The target is an OB domain-containing protein from Macrostomum lignano.

Target sequence: MSHQFVHLKDLRPMQKNVNVHFIVLEVYDPTRTKDGNEVRNVSIADRTGRMTLALWNDHGRQVHPGDICRVLNGLTTVFKQEMTLNVGKNGELQKTGDFMMVFSEKPNLSEMTPDMLAKMQEMNAAKAAPQSGSGGAPSAGRARGGPSFSSGWGKT

Starting minibinder sequence: DDFIFAAPGGSPEFYLRVFEKIISDPELLEEWKRNGYLFEFIANLAVYGEDGLNVLNKMEKLAKDPEAKRIIEKAKKLYEEYESQ

Computed backbone of the complex, before any changes:
């Protein structure tokens, strides 16, 4: 089955089965979890902007600035209103080159748009109307966003 | 422990461990409820397929807080919507 690739700007919160191609801009220092796992934030970009990719364990040790990579069957998650690309259990990270790729560092696509933020607030509200009505032909599949926080994991 | 609450990336099982810590700390649970972090955190599981649903079911058995229960139910509905597409 061929993969349908999209640009980073086309990603939406809480989306699965995404396929993207990008250049690695920066690999930040790892954070160690109490379970012995290691996560790195990685700044990635394509022609449409930059965003954060979270890489766990060996994936994070294998990428370097300037690498051109793709993620197949990835997923997006939200935390503290920051959207992050993830590889996931069923996804793959592959290096596809290290030649120059046209990219833009702006906008920061991990910052959710006002529309995405409003949709997250709507989804979180306790007052959702019943959705099982006879007019269910158009189901709402929507971006699930809230206000953006730093991808640096927040402070208490 | 700030690092343990970062988006966990590739493992729905890690979500469960973080959830267990959140529900055992009433002050932290209320902070996450107020800031919308609890919703974000739980709803992410909708995109992990059956493994995410299995974790949502485990969270449901552990949750005592009414808002956490509501959010878990919403996350299951999101999972169903995604699987029907």
């Amino acid at each position: 089955m061929s993969h349908q690739f999209v640009h980073l700007k086309d990603l939406r919160p809480m989306q699965k089965n995404v396929n993207v191609h990008f250049i690695v801009l920066e690999v930040y220092d790892p954070t160690r979890t109490k379970d012995g796992n290691e996560v790195r934030n990685v700044s990635i970009a394509d022609r449409t902007g930059r965003m954060t990719l979270a890489l766990w364990n060996d994936h994070g040790r294998q990428v370097h600035p300037g690498d051109i990579c793709r993620v197949l069957n990835g997923l997006t998650t939200v935390f503290k209103q920051e959207m992050t690309l993830n590889v996931g259990k069923n996804g793959e990270l592959q290096k596809t080159g290290d030649f120059m790729m046209v990219f833009s560092e702006k906008p920061n696509l991990s910052e959710m748009t006002p529309d995405m933020l409003a949709k997250m607030q709507e989804m979180n509200a306790a007052k959702a109307a019943p959705q099982s009505g006879s007019g269910g032909a158009p189901s709402a599949g929507r971006a699930r966003g809230g206000p953006s926080f730093s991808s640096g994991w927040g402070k208490t | 422990d700030d690092f343990i609450f970062a988006a966990p990336g590739g493992s729905p099982e890690f979500y469960l461990r973080v959830f267990e810590k959140i529900i055992s700390d009433p002050e932290l649970l209320e902070e996450w409820k107020r800031n919308g972090y609890l919703f974000e955190f739980i709803a992410n599981l909708a995109v992990y397929g059956e493994d995410g649903l299995n974790v949502l079911n485990k969270m449901e058995k552990l949750a005592k807080d009414p808002e956490a229960k509501r959010i878990i139910e919403k996350a299951k509905k999101l999972y169903e919507e995604y699987e029907s597409q």

Every structure here is a prediction, and every outcome is computed from those structures rather than measured.

## Design 1: Y37N+E40K+E81L

With Y37N+E40K+E81L, the binder ranks far worse than the starting sequence, which serves as the template until a design beats it. In the template, Y37 rests on target K80, while E40 lies against target V78 and F79 and hydrogen-bonds to the backbone of K80 and Q81. Binder E81 has no consistent partner. The variant cannot be placed reliably; the charge reversal beside a target lysine is a plausible cause, but it is not isolated.

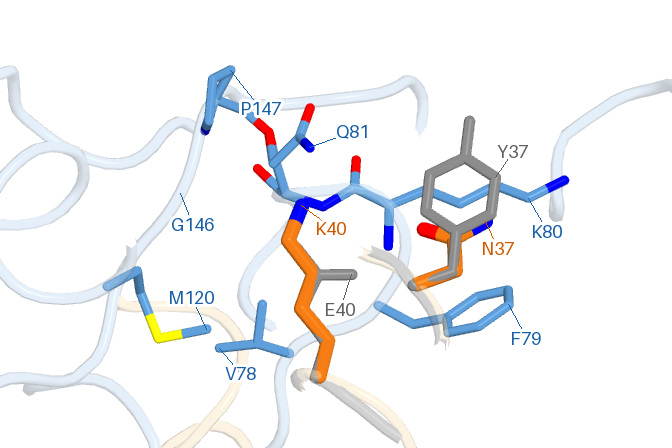
E40K and Y37N overlaid on the template's pose, with old side chains gray, new ones orange and target residues, including V78, F79, K80 and Q81, blue. Dashes in these pictures mark polar contacts in a single prediction; a bond that most other predictions lack is treated as absent in the text.

## Design 2: Y15F+E40K

Y15F+E40K is computed to be strongly unfavorable. Binder Y15 only grazes target T77 in the template, so its hydroxyl seems a small loss. Again no dependable binding mode emerges, and suspicion falls on the shared E40K, which replaces a hydrogen-bond acceptor with a positively charged donor.

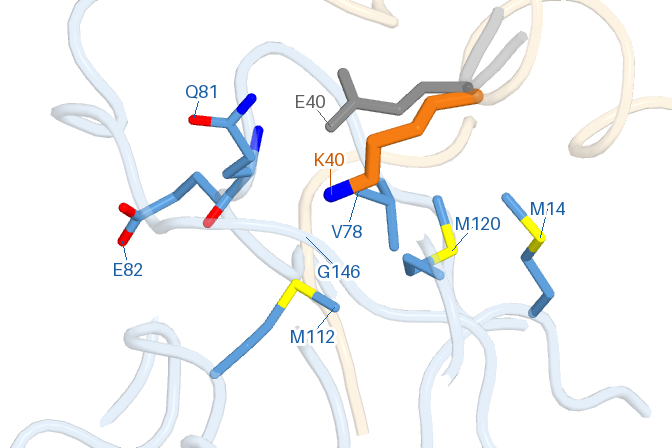
E40K overlaid on the template's pose, near target V78, Q81 and M120.

## Design 3: E40Q

The single swap E40Q is inferior by the score. Glutamine keeps the hydrogen bonds to the target backbone at K80 and Q81, adds one to the Q81 side chain, and trades contact with F79 for M120. Because size and hydrogen bonding are largely preserved, the negative charge itself probably matters beside target K80.

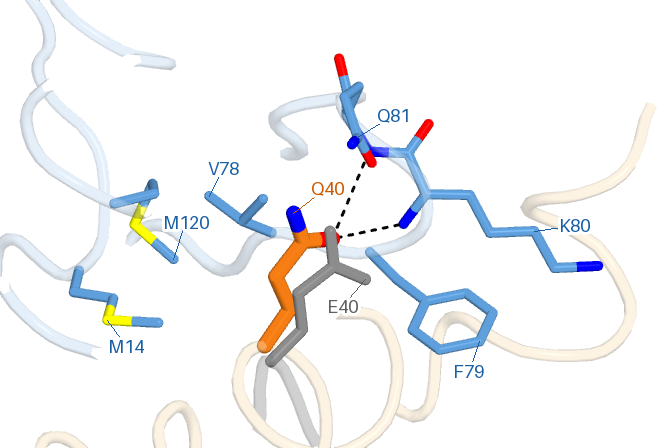
E40Q beside target V78, F79, K80, Q81 and M120.

## Design 4: F14Y+E40M

F14Y+E40M is predicted to destabilize the complex. The binder shifts, and Y14 fails to keep the contacts F14 makes with target T33 and W56. Binder M40 fits against target V78, F79, K80 and M120 but makes no backbone hydrogen bonds. Either loss could account for the drop.

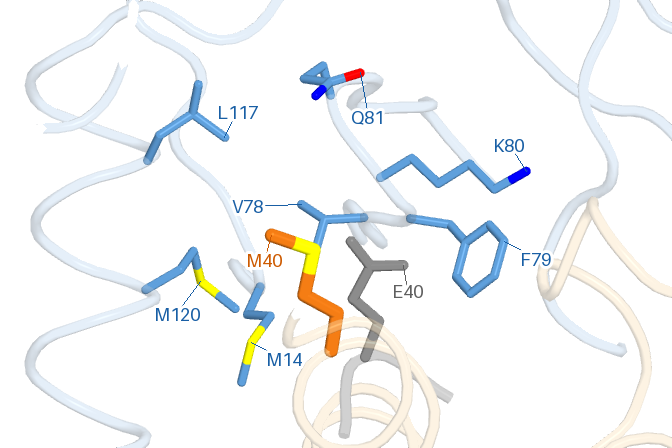
E40M among target V78, F79, K80 and M120.

## Design 5: A6L

A6L leaves the ranking about level. Binder A6 has no regular partner, whereas the longer leucine reaches target F79 as the binder repositions. The added hydrophobic contact brings no evident net gain, and the swap is not kept.

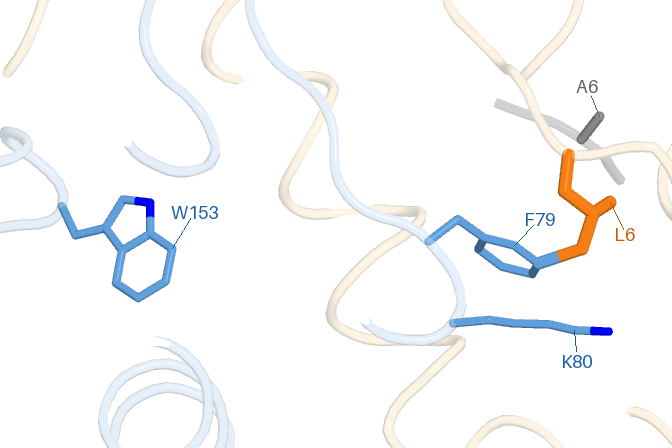
A6L with target F79, K80 and W153.

## Design 6: D2G+E83Q

D2G+E83Q is computed to be roughly neutral. Binder position 2 has no steady partner in either form. Q83 only brushes target K16, giving up the salt bridge of E83, while binder I4 gains contact with target T31 and the binder's A7 backbone bonds to target W56. The salt bridge may be dispensable, or these gains may offset it. The template stays.

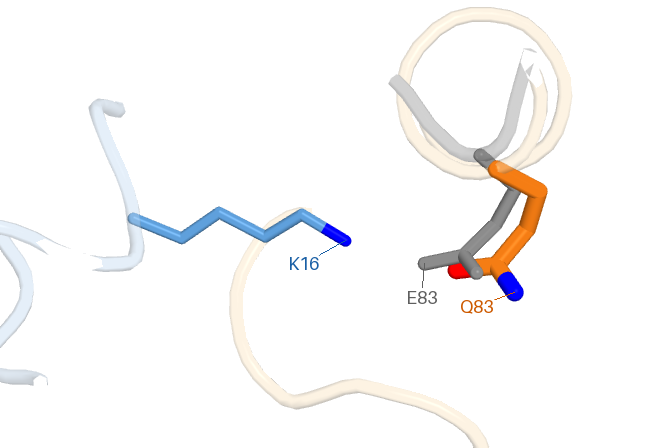
E83Q next to target K16.

## Design 7: F39I+L78D

By the score, F39I+L78D is greatly inferior. In the template, F39 covers M120, M123 and N124 on a target helix, and binder L78 also leans on M123. The variant has no trustworthy pose. A carboxylate in this nonpolar patch would be costly to desolvate, though the smaller, branched isoleucine may contribute too.

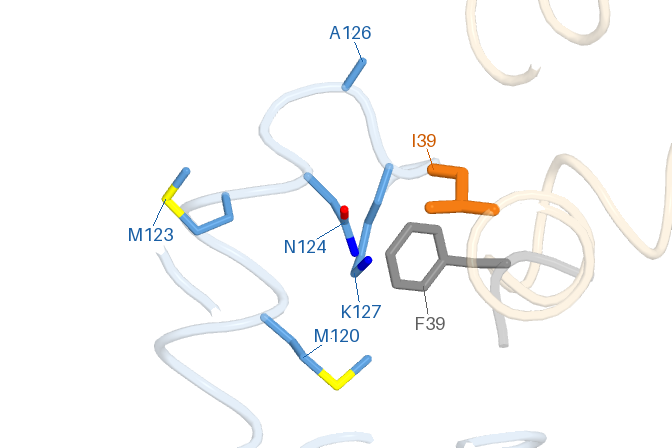
F39I facing target M120, M123 and N124.

## Design 8: A7S

A7S ranks about the same as the template and is not adopted. Alanine skims target W56 and F79; serine skims target V39, A54, W56, T84 and N86. Neither makes a firm contact, and the new hydroxyl finds no steady hydrogen bond.

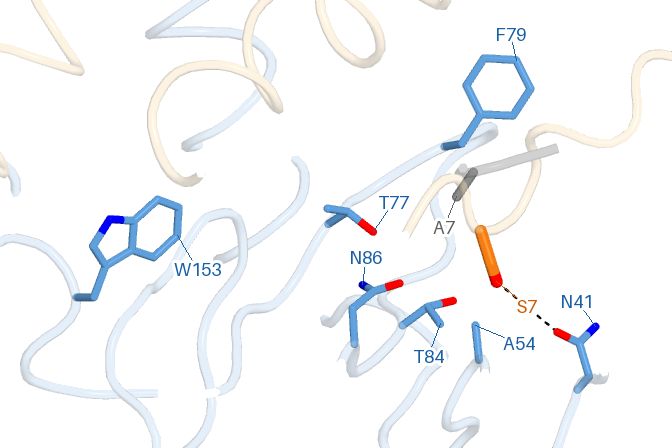
A7S near target A54, F79, T84 and N86.

## Design 9: E31K

E31K makes little difference to the score, so the template is unchanged. Neither side chain at this position in the binder's third helix engages the target, which probably explains why a charge reversal is tolerated here.

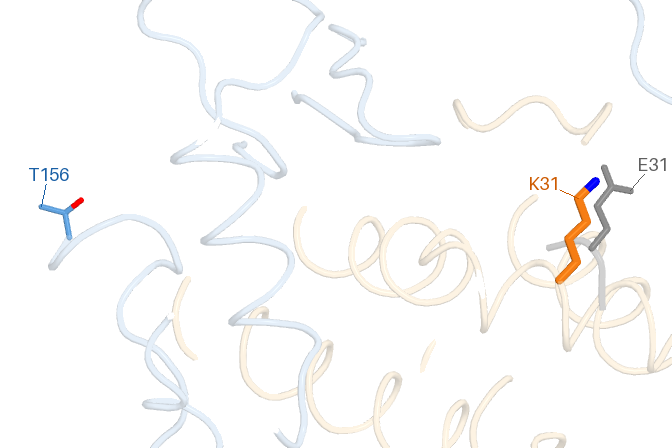
E31K with target T156.

## Design 10: F14M+F39V+F41L

F14M+F39V+F41L is predicted to leave the complex about as stable as before. Binder M14 keeps target T33 but loses W56, V39 keeps target M120 and M123 but loses N124, and L41 drops a faint contact with target F79. As the binder moves, its K74 gains packing against target M123 and a bond to the E122 backbone, while its R70 loses a hydrogen bond to target N124. Smaller hydrophobic residues seem acceptable in this combination, but none is carried forward.

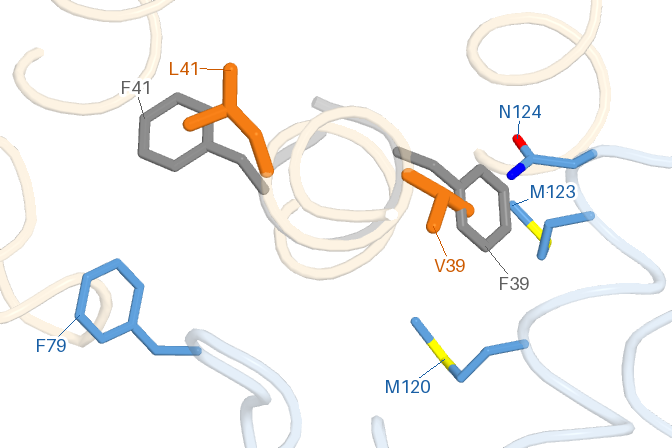
F39V and F41L with target F79, M120, M123 and N124.

## Design 11: E40M+E83D

E40M+E83D ranks far worse. No reliable complex is predicted. Methionine cannot reproduce the bonds from binder E40 to the target backbone, and the shorter aspartate may reach target K16 less easily. The fall is steeper than with F14Y+E40M, so the accompanying swap appears to matter, though the contacts do not show how.

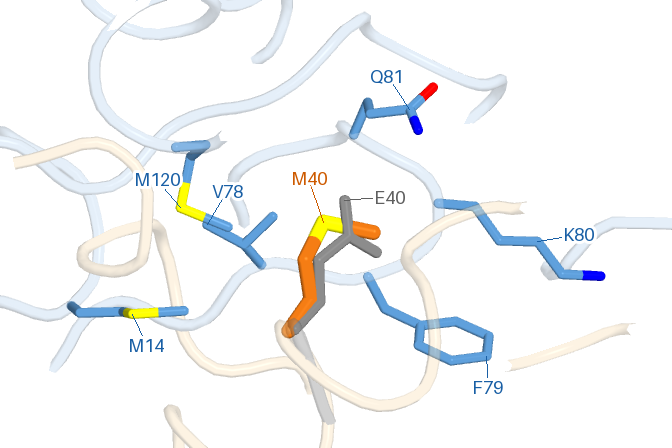
E40M overlaid on the template's pose, beside target V78, F79, K80 and Q81.

## Design 12: A43M

A43M is computed to be favorable and becomes the template. Both side chains, in the binder's fourth helix, touch target M14, but the long, flexible methionine presumably fills that nonpolar space more fully. The binder also settles differently, bringing its L78 against target F149, so part of the benefit may be indirect.

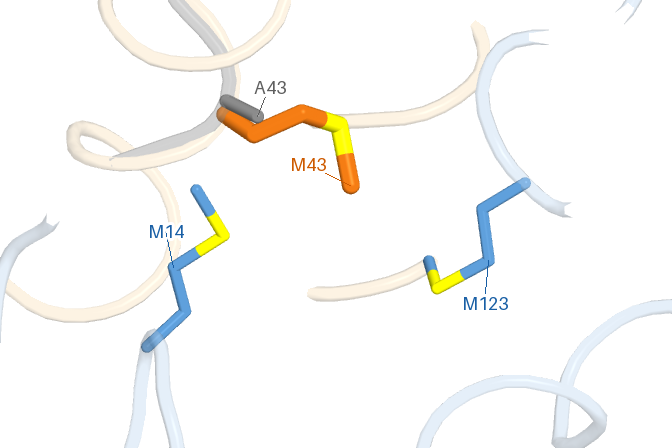
A43M with target M14 and M123.

## Design 13: E40I+D51W

On the new template, E40I+D51W is predicted to destabilize the complex severely. Isoleucine cannot hydrogen-bond to the backbone of target K80 and Q81 as E40 does, and tryptophan cannot replace the salt bridge from binder D51 to target K89. With both polar links removed together and no credible pose, their shares cannot be separated.

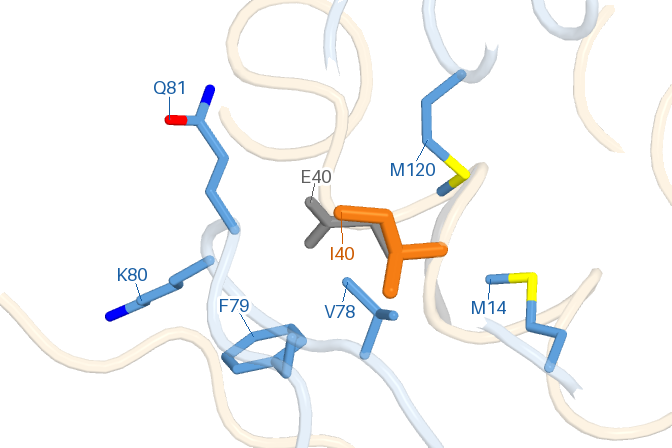
E40I overlaid on the template's pose, near target V78, F79, K80 and Q81.

## Design 14: N44Q+E81Y

N44Q+E81Y comes out far inferior by the score. Binder Q44 retains the contact with target T77 and the bond to the V78 backbone, and also reaches M14. In this template, E81 hydrogen-bonds to the side chain and backbone of target S150; Y81 loses those bonds and rests on target S151. That loss, or strain from the longer amide, may be responsible, but the contacts do not fully explain so large a drop.

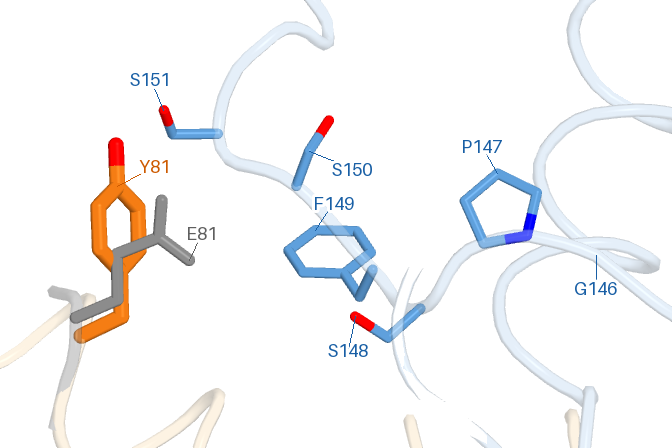
E81Y alongside target S148, F149, S150 and S151.

## Design 15: F5Y+S11P+F14L

F5Y+S11P+F14L ranks better, and all three swaps enter the template. Neither S11 nor F14 holds a target contact in the A43M design, whereas P11 and L14 both sit against target W56. Binder Y5 gives up the packing of F5 on target F79 and only brushes K80. Nonpolar cover for the tryptophan ring is a likely benefit, and proline may stiffen the binder's loop, but no swap is tested alone.

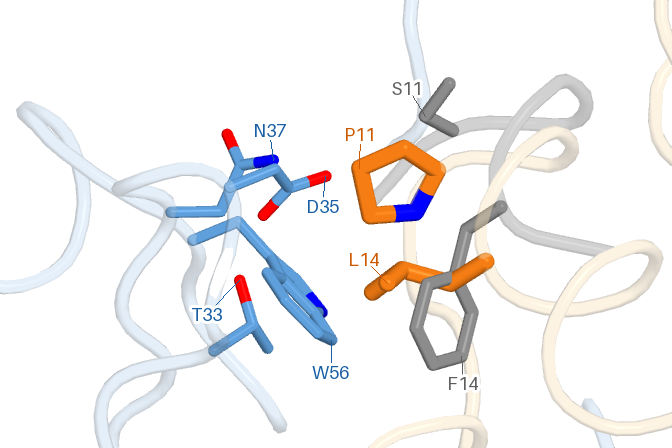
F14L and S11P around target T33, D35, N37 and W56.

## Design 16: F3D+K74L

F3D+K74L is predicted to stabilize the complex, and both swaps are carried forward. Where F3 has no lasting partner, D3 lies against target K34 and bonds to its backbone, placing an acid by a lysine. Binder L74 forfeits the bonds from K74 to the backbone of target M123 and A125, and just grazes M123 and A126. The backbone of binder P8 also gains a hydrogen bond to target T77. The new contacts plausibly outweigh the lost ones, although the credit belongs to the pair.

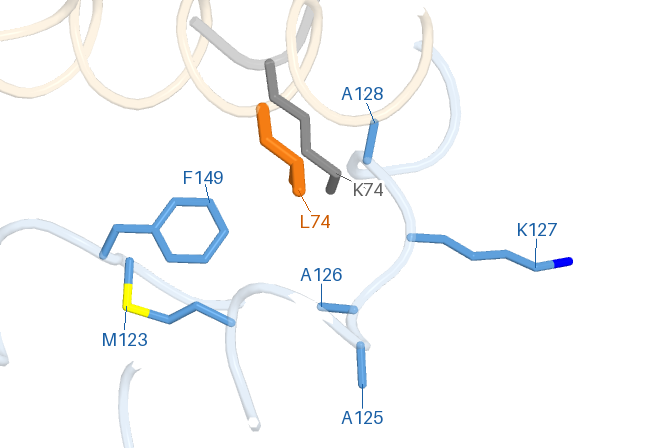
K74L near target M123, A125 and A126.

## Design 17: L14M+F39H+M43F

L14M+F39H+M43F is computed to be unfavorable. All three positions keep their partners, with binder M14 adding target T33 and binder F43 adding target M123. Elsewhere, binder D1 gains a salt bridge to target K34 and D3 meets target T33, but binder A6 leaves target W56 and E81 loses its hold on target S148. Polar histidine may suit the methionine patch poorly, or a rigid ring at 43 may fit less well; the contacts do not settle it.

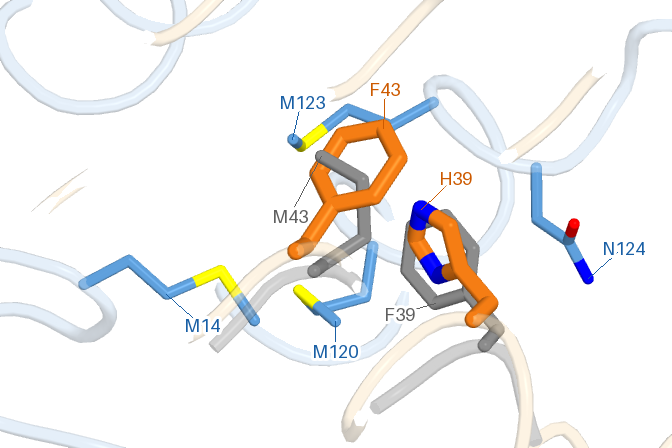
F39H and M43F against target M14, M120, M123 and N124.

## Design 18: P11D+Y37W+E40F

P11D+Y37W+E40F ranks worse than the template. Binder D11 still touches target W56 but brings its negative charge near target D35, and W37 keeps target K80 while losing F79. Binder F40 finds nonpolar partners, including target M14, M112, L117 and M120, at the cost of the backbone hydrogen bonds. Binder A6 and V47 also lose target W56 and Q15, respectively. The extra packing apparently does not repay these combined costs.

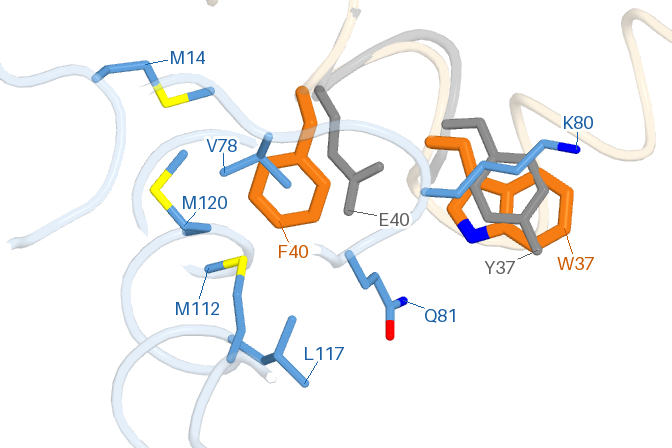
E40F and Y37W among target M14, V78, K80, Q81 and M120.

## The resulting binder

Design 16 is the best overall. It carries F3D+F5Y+S11P+F14L+A43M+K74L, ranks far better than the start, and has a confidently predicted interface.

Final sequence: DDDIYAAPGGPPELYLRVFEKIISDPELLEEWKRNGYLFEFIMNLAVYGEDGLNVLNKMEKLAKDPEAKRIIELAKKLYEEYESQ

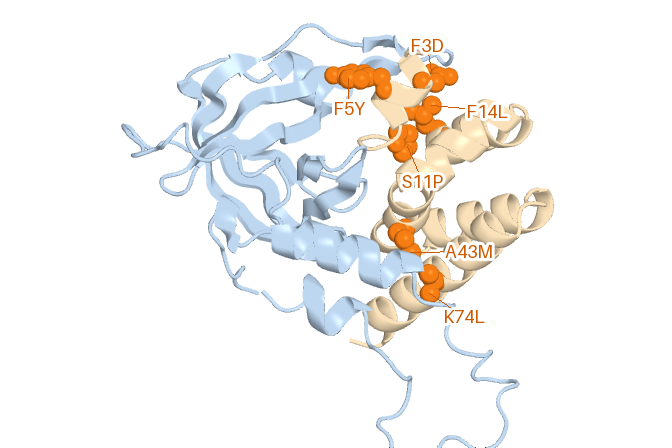
The whole final complex, with the target pale blue, the binder pale orange and side chains that differ from the start as orange spheres.

## What the target wants

The predictions favor glutamate at binder position 40, bonded to the backbone of target K80 and Q81. Every design that replaces it ranks lower, even with glutamine as the only change. Along the same helix, they favor methionine at 43 against target M14 and a hydrophobic residue at 39 against target M120 and M123.

Toward the binder's N-terminus, the favored combinations put proline at 11 and leucine at 14 over target W56, and aspartate at 3 beside target K34. Binder N44, D51, L78 and E81 look worth keeping for their respective contacts with target V78, K89, F149 and S148, although each is changed only alongside another swap.

The predictions argue against lysine or a nonpolar residue at binder position 40 and, less directly, against acids at 78 in the nonpolar patch or at 11 near target D35. Extra contact alone does not assure a gain: the modelled complex favors added nonpolar packing at target M14 and W56 with the binder's E40 anchor intact.